# A nanobody against the MoaD surface

The nanobody covers a patch of the molybdopterin synthase subunit MoaD where helices, strands and loops meet. Proline, leucine, phenylalanine and isoleucine side chains give part of this surface a nonpolar character, while a neighboring loop carries charged and polar groups.

Target sequence: MTKIHIPTPLRQYTGKQADVQVKGGTVGDALSDLTVKHPDLRRHLYTEEGKLRSFVNVYLNDDDVRYLQKEATAIKDGDSISIVPSIAGGGN

Starting nanobody: QLQLVESGGGLVQAGGSMRLSCAASRNVDGYIMGWHRQAPGKQRELVAKIWVGLTMYADSVKGRFTISRDNTKNTVYLQMNSLKVEDTAVYYCAASLGDDYWDYWGQGTQVTVSS

A model of the two together, with the target as the first chain:
């Protein structure tokens, strides 16, 4: 089992849990298992097209998965995944 | 398709308050929602944005403006207090699927602050 750490603003959708135990072979599988367990999270993590929202950062054991294999990054038992949203910066 | 319609603009005296509304044509509960403004002769600038309960404000409006949302009404608000003449602009509602790109825009509502 792998643990996903839920950022504070999203805990209203996980029954106030800060950490959710999930299964899967990849980061993508773990996030999919999370949204099956807590369906109200899906629209906050994924676009309507099924893509992870670009301001939703995902870390595997403190490493940003964008610099690994993204959602295809392999995971193992005892790993920790963190969801870290960022809305800093501005548009024109 | 998502349509955004702003309302609530008009003429207000300096020091006054005004609330802008942005009605969305459907649920926007996963989007970053924002307010931008464009004063005459100036570039459009971000005023405030909100995602879930996280907010961010331009320095020029911090402490005076508050962005909020009511997902039961598919509506985003901008409460503007202690208005200054420099706040005179067309205010636009926008929605983003991600990053700092704004995918959907309203047509704007004029706010005029008179001294």
């Amino acid at each position: 089992m792998t643990k996903i750490h839920i950022p504070t603003p999203l805990r209203q959708y996980t029954g106030k849990q800060a950490d959710v135990q999930v299964k899967g072979g990849t980061v993508g599988d773990a996030l999919s298992d999370l949204t099956v367990k807590h369906p109200d999270l899906r629209r906050h993590l994924y676009t309507e097209e099924g893509k992870l929202r670009s301001f939703v950062n995902v870390y595997l054991n403190d490493d940003d998965v964008r610099y690994l294999q993204k959602e295809a990054t392999a995971i193992k038992d005892g790993d920790s995944i963190s969801i870290v949203p960022s809305i800093a910066g501005g548009g024109n | 398709q998502l349509q955004l319609v702003e309302s609530g603009g008009g003429l207000v005296q300096a020091g006054g308050s005004m609330r802008l509304s942005c009605a969305a044509s459907r649920n926007v509960d996963g989007y970053i929602m924002g307010w931008h403004r464009q004063a005459p002769g100036k570039q459009r600038e971000l005023v405030a944005k909100i995602w879930v309960g996280l907010t961010m404000y331009a320095d020029s409006v911090k402490g005076r403006f508050t962005i909020s949302r009511d997902n039961t009404k598919n509506t985003v608000y901008l409460q503007m207090n202690s208005l200054k003449v420099e706040d005179t602009a067309v205010y636009y509602c926008a929605a983003s699927l991600g990053d700092d790109y704004w995918d959907y825009w309203g047509q704007g509502t004029q706010v005029t602050v008179s001294s």

Every complex described here is a model, and every binding outcome is predicted from such models rather than measured. Numbering runs sequentially along each chain and follows no antibody scheme.

All three binding loops of the starting nanobody reach the target. CDR1 lies along target R43, H44, E48, R53 and F55. CDR2 covers a largely nonpolar area including target P9, L10, P85 and I87, and CDR3 makes a hydrogen bond to target R53. Each design below adds two swaps to the best design so far, so its outcome belongs to the pair.

## The edges of the site and the CDR1 backbone

We begin by evaluating G to T at position 53 with S to I at position 96, and the result is a tighter predicted binder than the start. Neither original residue has a steady target contact. Binder T53 now grazes target P9 and Q12, binder I96 brushes target F55, and binder Y31 settles against target R53. The larger side chains may fill space at the edges or steady their loops. Both swaps are carried forward.

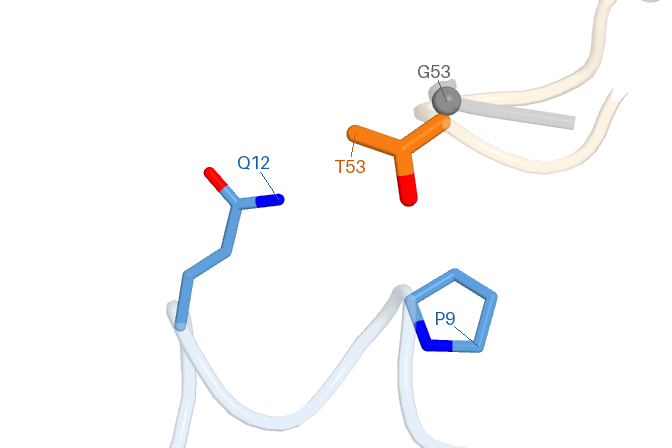
G to T at position 53 beside target P9 and Q12, with the old side chain gray, the new one orange and target residues blue. Dashes in these pictures mark polar contacts in a single prediction; the text follows the consensus of the predictions, so the two can differ.

If G to L at position 30 and L to G at position 54 are tested together, the design should come out far behind the best so far. Beforehand, the backbone of binder G30 hydrogen-bonds to target R53, and binder L54 rests on target P85 and I87. The variant cannot be placed reliably, so crowding at 30 and lost nonpolar cover at 54 are only plausible causes.

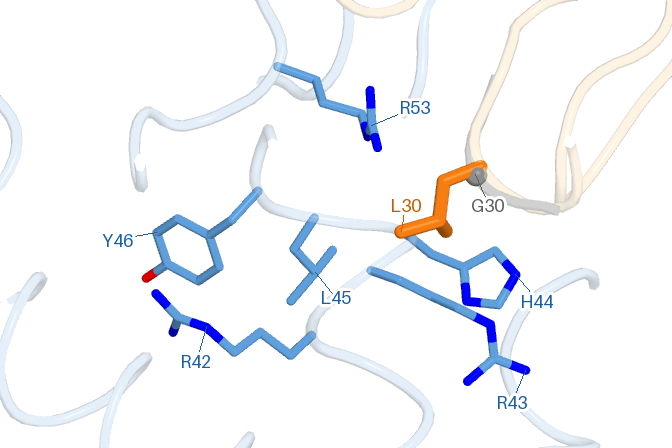
G to L at position 30, laid onto the earlier design's pose near target R43, H44 and R53.

Swapping D to S at position 29 and D to E at position 99 leaves the predicted hold tighter than that of the best design so far. Binder S29 gives up the salt bridge to target R43 but keeps its backbone hydrogen bond to target H44. The longer binder E99 skims target K51 and F55 as well as S54. These contacts do not readily explain the gain, though the salt bridge appears dispensable. Both swaps stay.

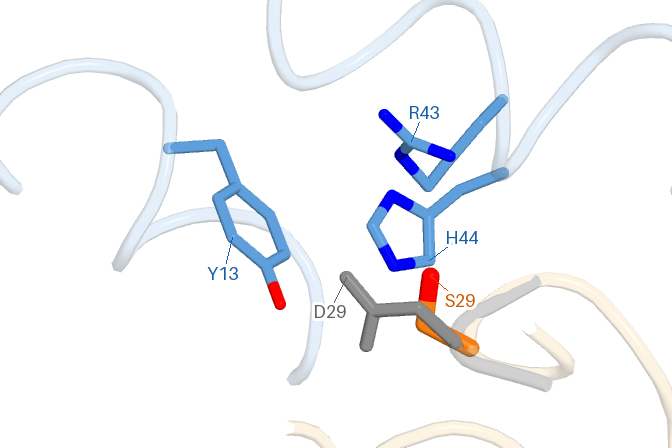
D to S at position 29, with target Y13, R43 and H44.

## CDR2 and the nonpolar patch

With W to F at position 51 and T to L at position 55, the binder is expected to hold the target less firmly. Binder W51 spans target P9, L10, F55, P85 and I87, whereas the smaller phenylalanine misses P9 and L10. Binder position 55 only brushes target I87 either way, and binder Y31 stops leaning on target E48. The shorter reach of the ring is a likely cost, and the pair is dropped.

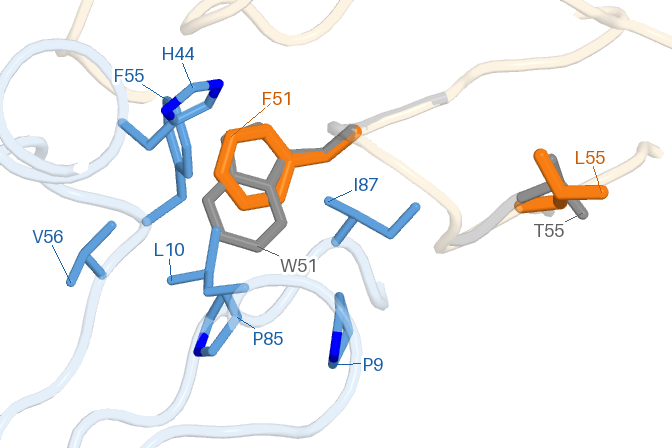
W to F at position 51 and T to L at position 55, with target P9, L10, F55, P85 and I87.

The pair K to Y at position 49 and W to N at position 51 is predicted to underperform the best design so far by a wide margin. Binder K49 lies against target I87 and hydrogen-bonds to the target backbone at I87 and G89. No dependable complex emerges after the swaps. Tyrosine may be unable to reproduce those bonds, and a small, polar asparagine is probably a poor substitute for tryptophan's broad ring.

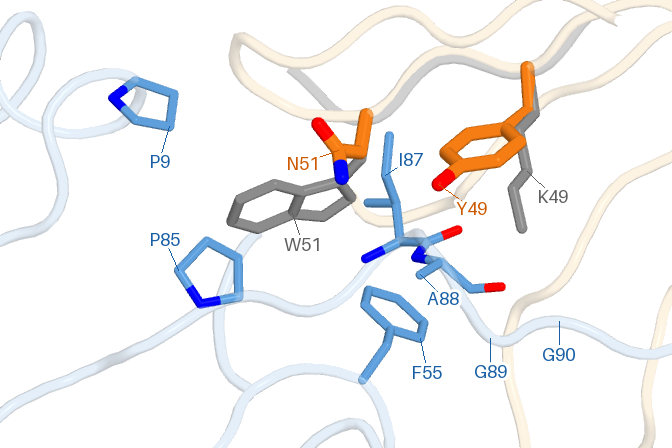
K to Y at position 49 and W to N at position 51, laid onto the earlier pose near target F55, P85, I87 and G89.

## CDR1 and CDR3 along the polar loop

The binder with G to D at position 30 and E to I at position 99 should bind far less avidly than the best design so far, according to the prediction. Binder G30 bonds through its backbone to target R53, while binder E99 makes only glancing contacts. The variant's position is uncertain. Glycine fits tight spaces and unusual backbone angles, and position 30 may need either property.

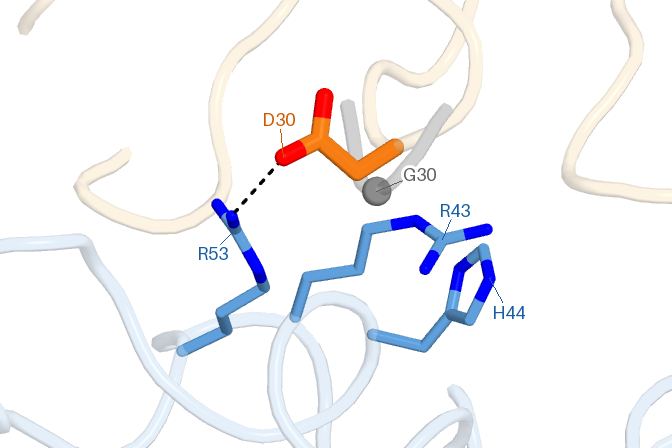
G to D at position 30, with target R43, H44 and R53.

Next under evaluation are S to D at position 29 and G to S at position 98, which give a looser predicted binder than the best design so far. Binder D29 regains the salt bridge to target R43 but loses the backbone bond to target H44, and binder Y31 no longer rests on target E48. Binder S98 preserves glycine's backbone hydrogen bonds to target S54. Restoring a salt bridge need not improve a design, and S29 and G98 remain.

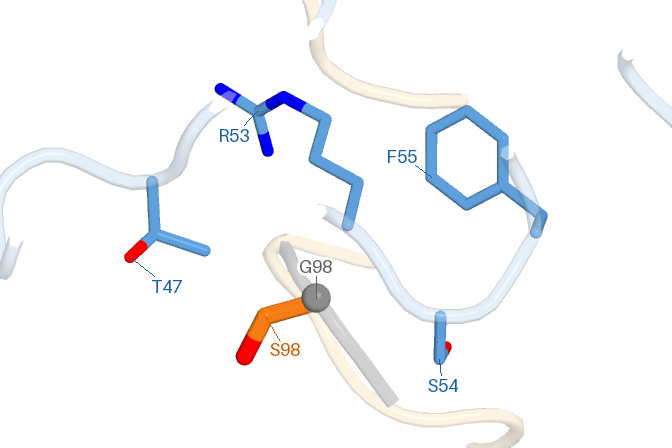
G to S at position 98, with target T47, R53, S54 and F55.

If S to W at position 29 and G to I at position 98 are tested, the design is expected to fall far behind the best so far. Binder W29 leans on target R43 but lacks the bond to target H44. Binder I96 loses the bonds to target S54 and finds no steady replacement. Binder Y31 also lets go of target E48, and binder I96 of target F55, suggesting that the added bulk displaces both loops.

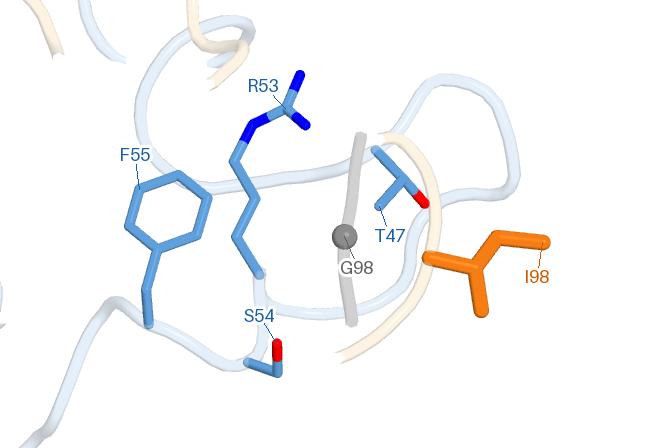
G to I at position 98, with target T47, R53, S54 and F55.

Swapping G to D at position 30 and G to L at position 98 leaves the computed hold far looser than that of the best design so far. These binder glycines make backbone hydrogen bonds to adjacent target residues, R53 and S54. Added side chains could obstruct such a close approach, although the modelled variant is too uncertain to show it.

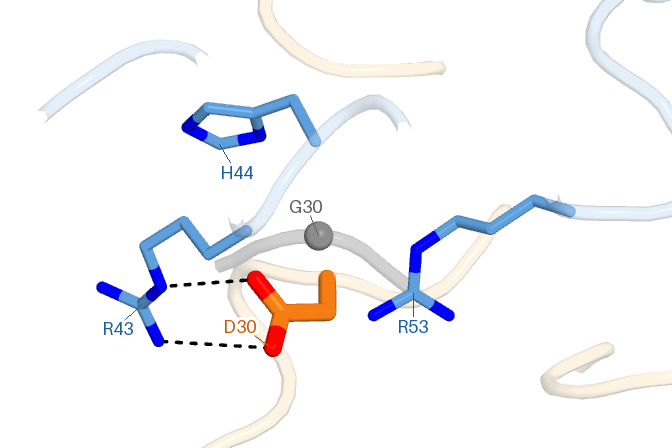
G to D at position 30 beside target R43, H44 and R53.

## CDR2 around target P9 and I87

With N to Q at position 27 and V to L at position 52, the binder is predicted to hold the target much less firmly. Binder N27 only grazes target R43, while binder V52 sits against target P9. Each swap adds just one carbon, yet no trustworthy arrangement results. The space beside target P9 may suit a compact side chain.

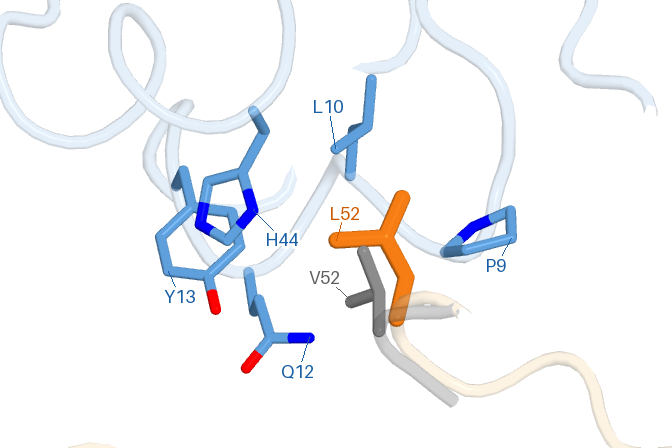
V to L at position 52, with target P9, L10, Q12, Y13 and H44.

The combination of W to I at position 51 and T to F at position 55 greatly underperforms the best design so far in the prediction. It replaces the broad contact of binder W51 and the light touch of binder T55 on target I87, and the new contacts cannot be assigned. Isoleucine is nonpolar too, so size and shape may matter at 51, though the added ring at 55 could also interfere.

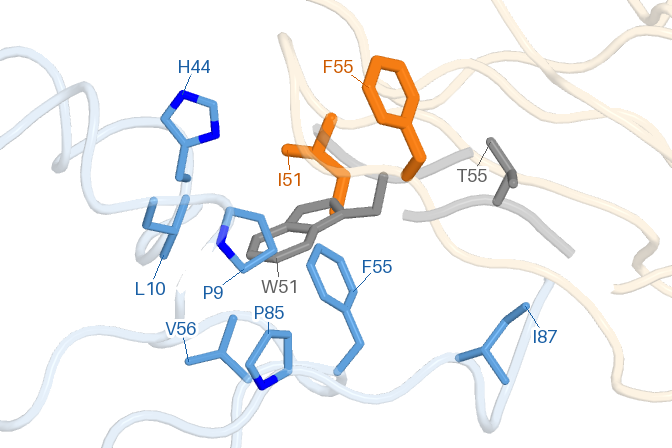
W to I at position 51 and T to F at position 55, with target P9, L10, F55, P85 and I87.

The binder with N to E at position 27 and V to M at position 52 is expected to bind far less avidly than the best design so far. Glutamate might in principle pair with target R43, and flexible methionine might take over valine's contact with target P9, but the model settles on no convincing complex. This again fits limited room at 52, although position 27 changes in both designs.

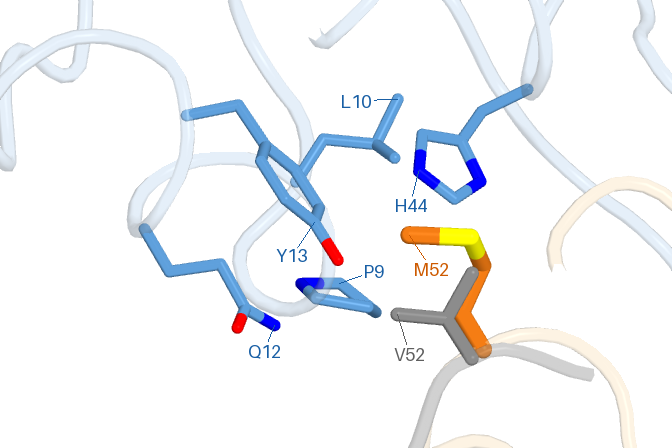
V to M at position 52, with target P9, L10, Q12, Y13 and H44.

## The acidic rim and the flanks of the nonpolar patch

Here L to E at position 97 and W to L at position 102 are evaluated, and the result is a tighter predicted binder than the best design so far. Binder E97 keeps the backbone bond to target R53 but sits near the like charges of target E48 and E49. Binder L102 loses tryptophan's hydrogen bond to the backbone of target G91.

Elsewhere, binder W51 gains contact with target H44, and binder E99 settles on target T47, close to target E49. Binder Y31 loses its packing against target E48, and binder D100 its bond to target S54. This mixed exchange does not clearly explain the gain. Both swaps are carried forward.

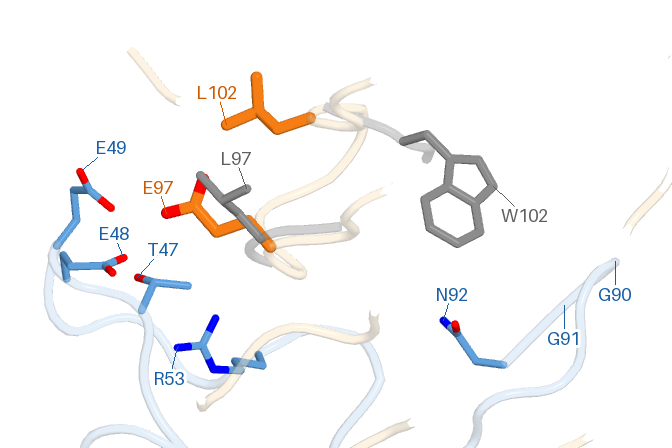
L to E at position 97 and W to L at position 102, with target E48, E49, R53 and G91.

If I to L at position 32 and E to D at position 97 are tested, the design should come out behind the best so far. Binder L32 still covers target F55 and I87. Binder D97 still bonds to target R53, with target E49 remaining close but E48 no longer so. Binder S29 even gains a hydrogen bond to target R43, and binder W51 a contact with target V56. The contacts leave the decline unexplained.

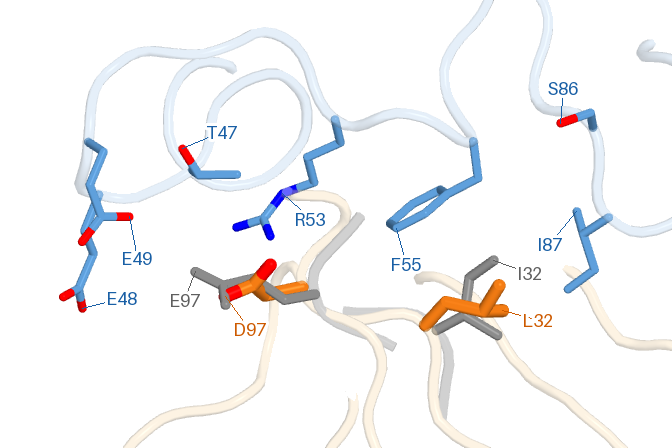
I to L at position 32 and E to D at position 97, with target E48, E49, R53, F55 and I87.

Swapping T to D at position 53 and T to A at position 55 leaves the predicted hold about as it was. Binder D53 grazes target P9 and Q12 as threonine does, and binder A55 loses a faint contact with target I87. Binder W51 trades target H44 for P9, while binder I32 slips off target I87. The swapped positions seem peripheral enough to tolerate these changes, but neither swap is kept.

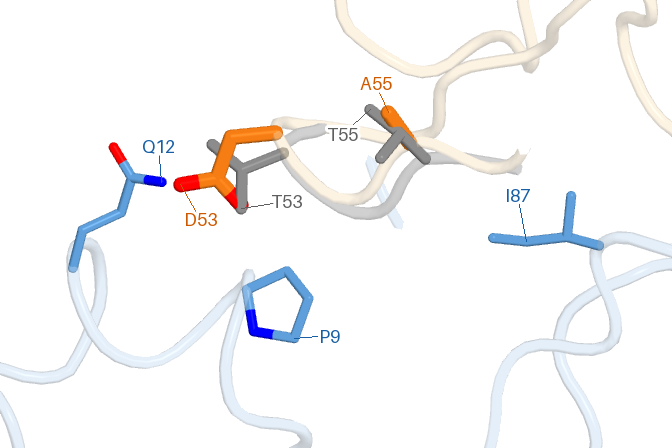
T to D at position 53 and T to A at position 55, with target P9, Q12 and I87.

## CDR3 against target S54

With G to D at position 98 and E to R at position 99, the binder is expected to hold the target far less firmly. Binder D98 still hydrogen-bonds to target S54, but glycine's backbone-to-backbone pairing is gone. Binder R99 leaves target T47, lies against target F55 and bonds through its own backbone to target S54. The loop appears to shift, and its new contacts seem not to compensate.

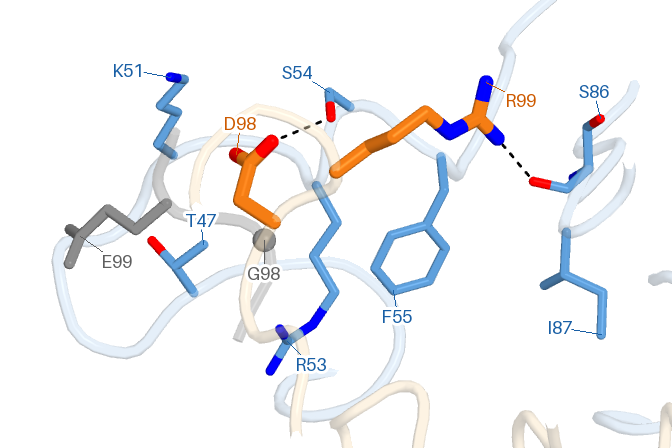
G to D at position 98 and E to R at position 99, with the old binder laid onto the new pose near target T47, S54 and F55.

The pair I to L at position 32 and G to D at position 98 is predicted to underperform the best design so far severely. Binder L32 retains target F55 and I87, but binder D98 merely brushes target K51 and S54. Binder I96 parts from target F55, and binder E99 from target T47 and E49. Lost backbone pairing probably loosens CDR3, though the swap at 32 may contribute.

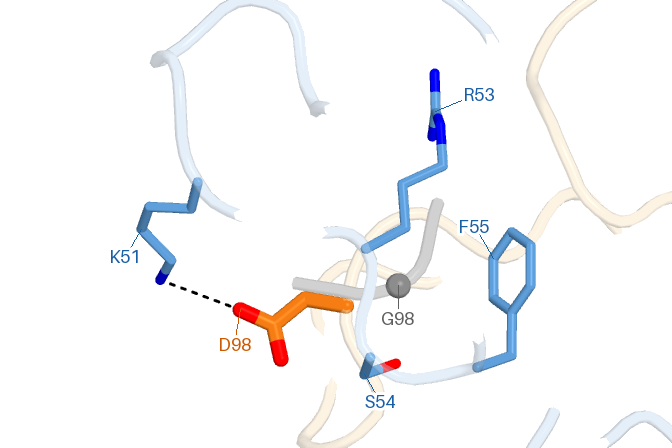
G to D at position 98, with target K51, R53, S54 and F55.

## The interface as a whole

The best design overall ranks far above the start, and its predicted interface is confident. It differs from the start by carrying S29, T53, I96, E97, E99 and L102.

Its sequence: QLQLVESGGGLVQAGGSMRLSCAASRNVSGYIMGWHRQAPGKQRELVAKIWVTLTMYADSVKGRFTISRDNTKNTVYLQMNSLKVEDTAVYYCAAIEGEDYLDYWGQGTQVTVSS

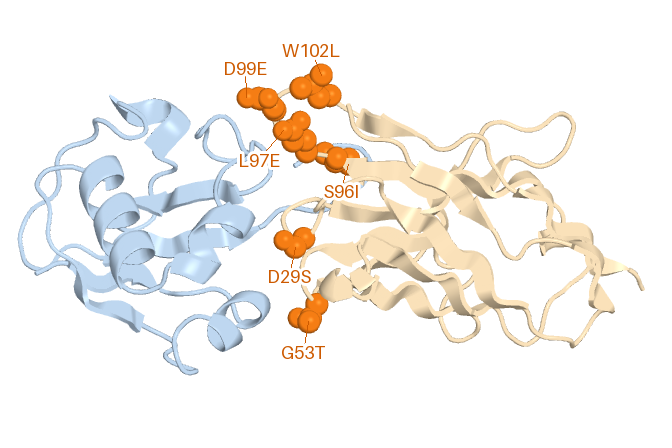
The final complex, with the target pale blue, the binder pale orange and side chains that differ from the start as orange spheres.

The predictions favor broad nonpolar cover supported by backbone hydrogen bonds. At binder position 51 they favor tryptophan, whose large ring reaches target L10, H44, F55 and P85. Around it, a compact binder V52 meets target P9, nonpolar binder I32, L54 and M56 surround target I87, and binder K49 bonds to that residue's backbone. Binder I96 adds nonpolar contact with target F55.

Along the polar loop, they favor glycine at binder positions 30 and 98, whose backbones bond to target R53 and S54. Binder R26 and Y31 engage target E48. Serine at 29 and glutamates at 97 and 99 belong to the favored combination, so simple charge matching is a poor guide here.

Because the swaps come in pairs, each preference is an inference. The changes to avoid, as predicted, are shrinking W51, stripping the side chain from position 54, lengthening V52, and adding side chains at 30 or 98, especially bulky or acidic ones.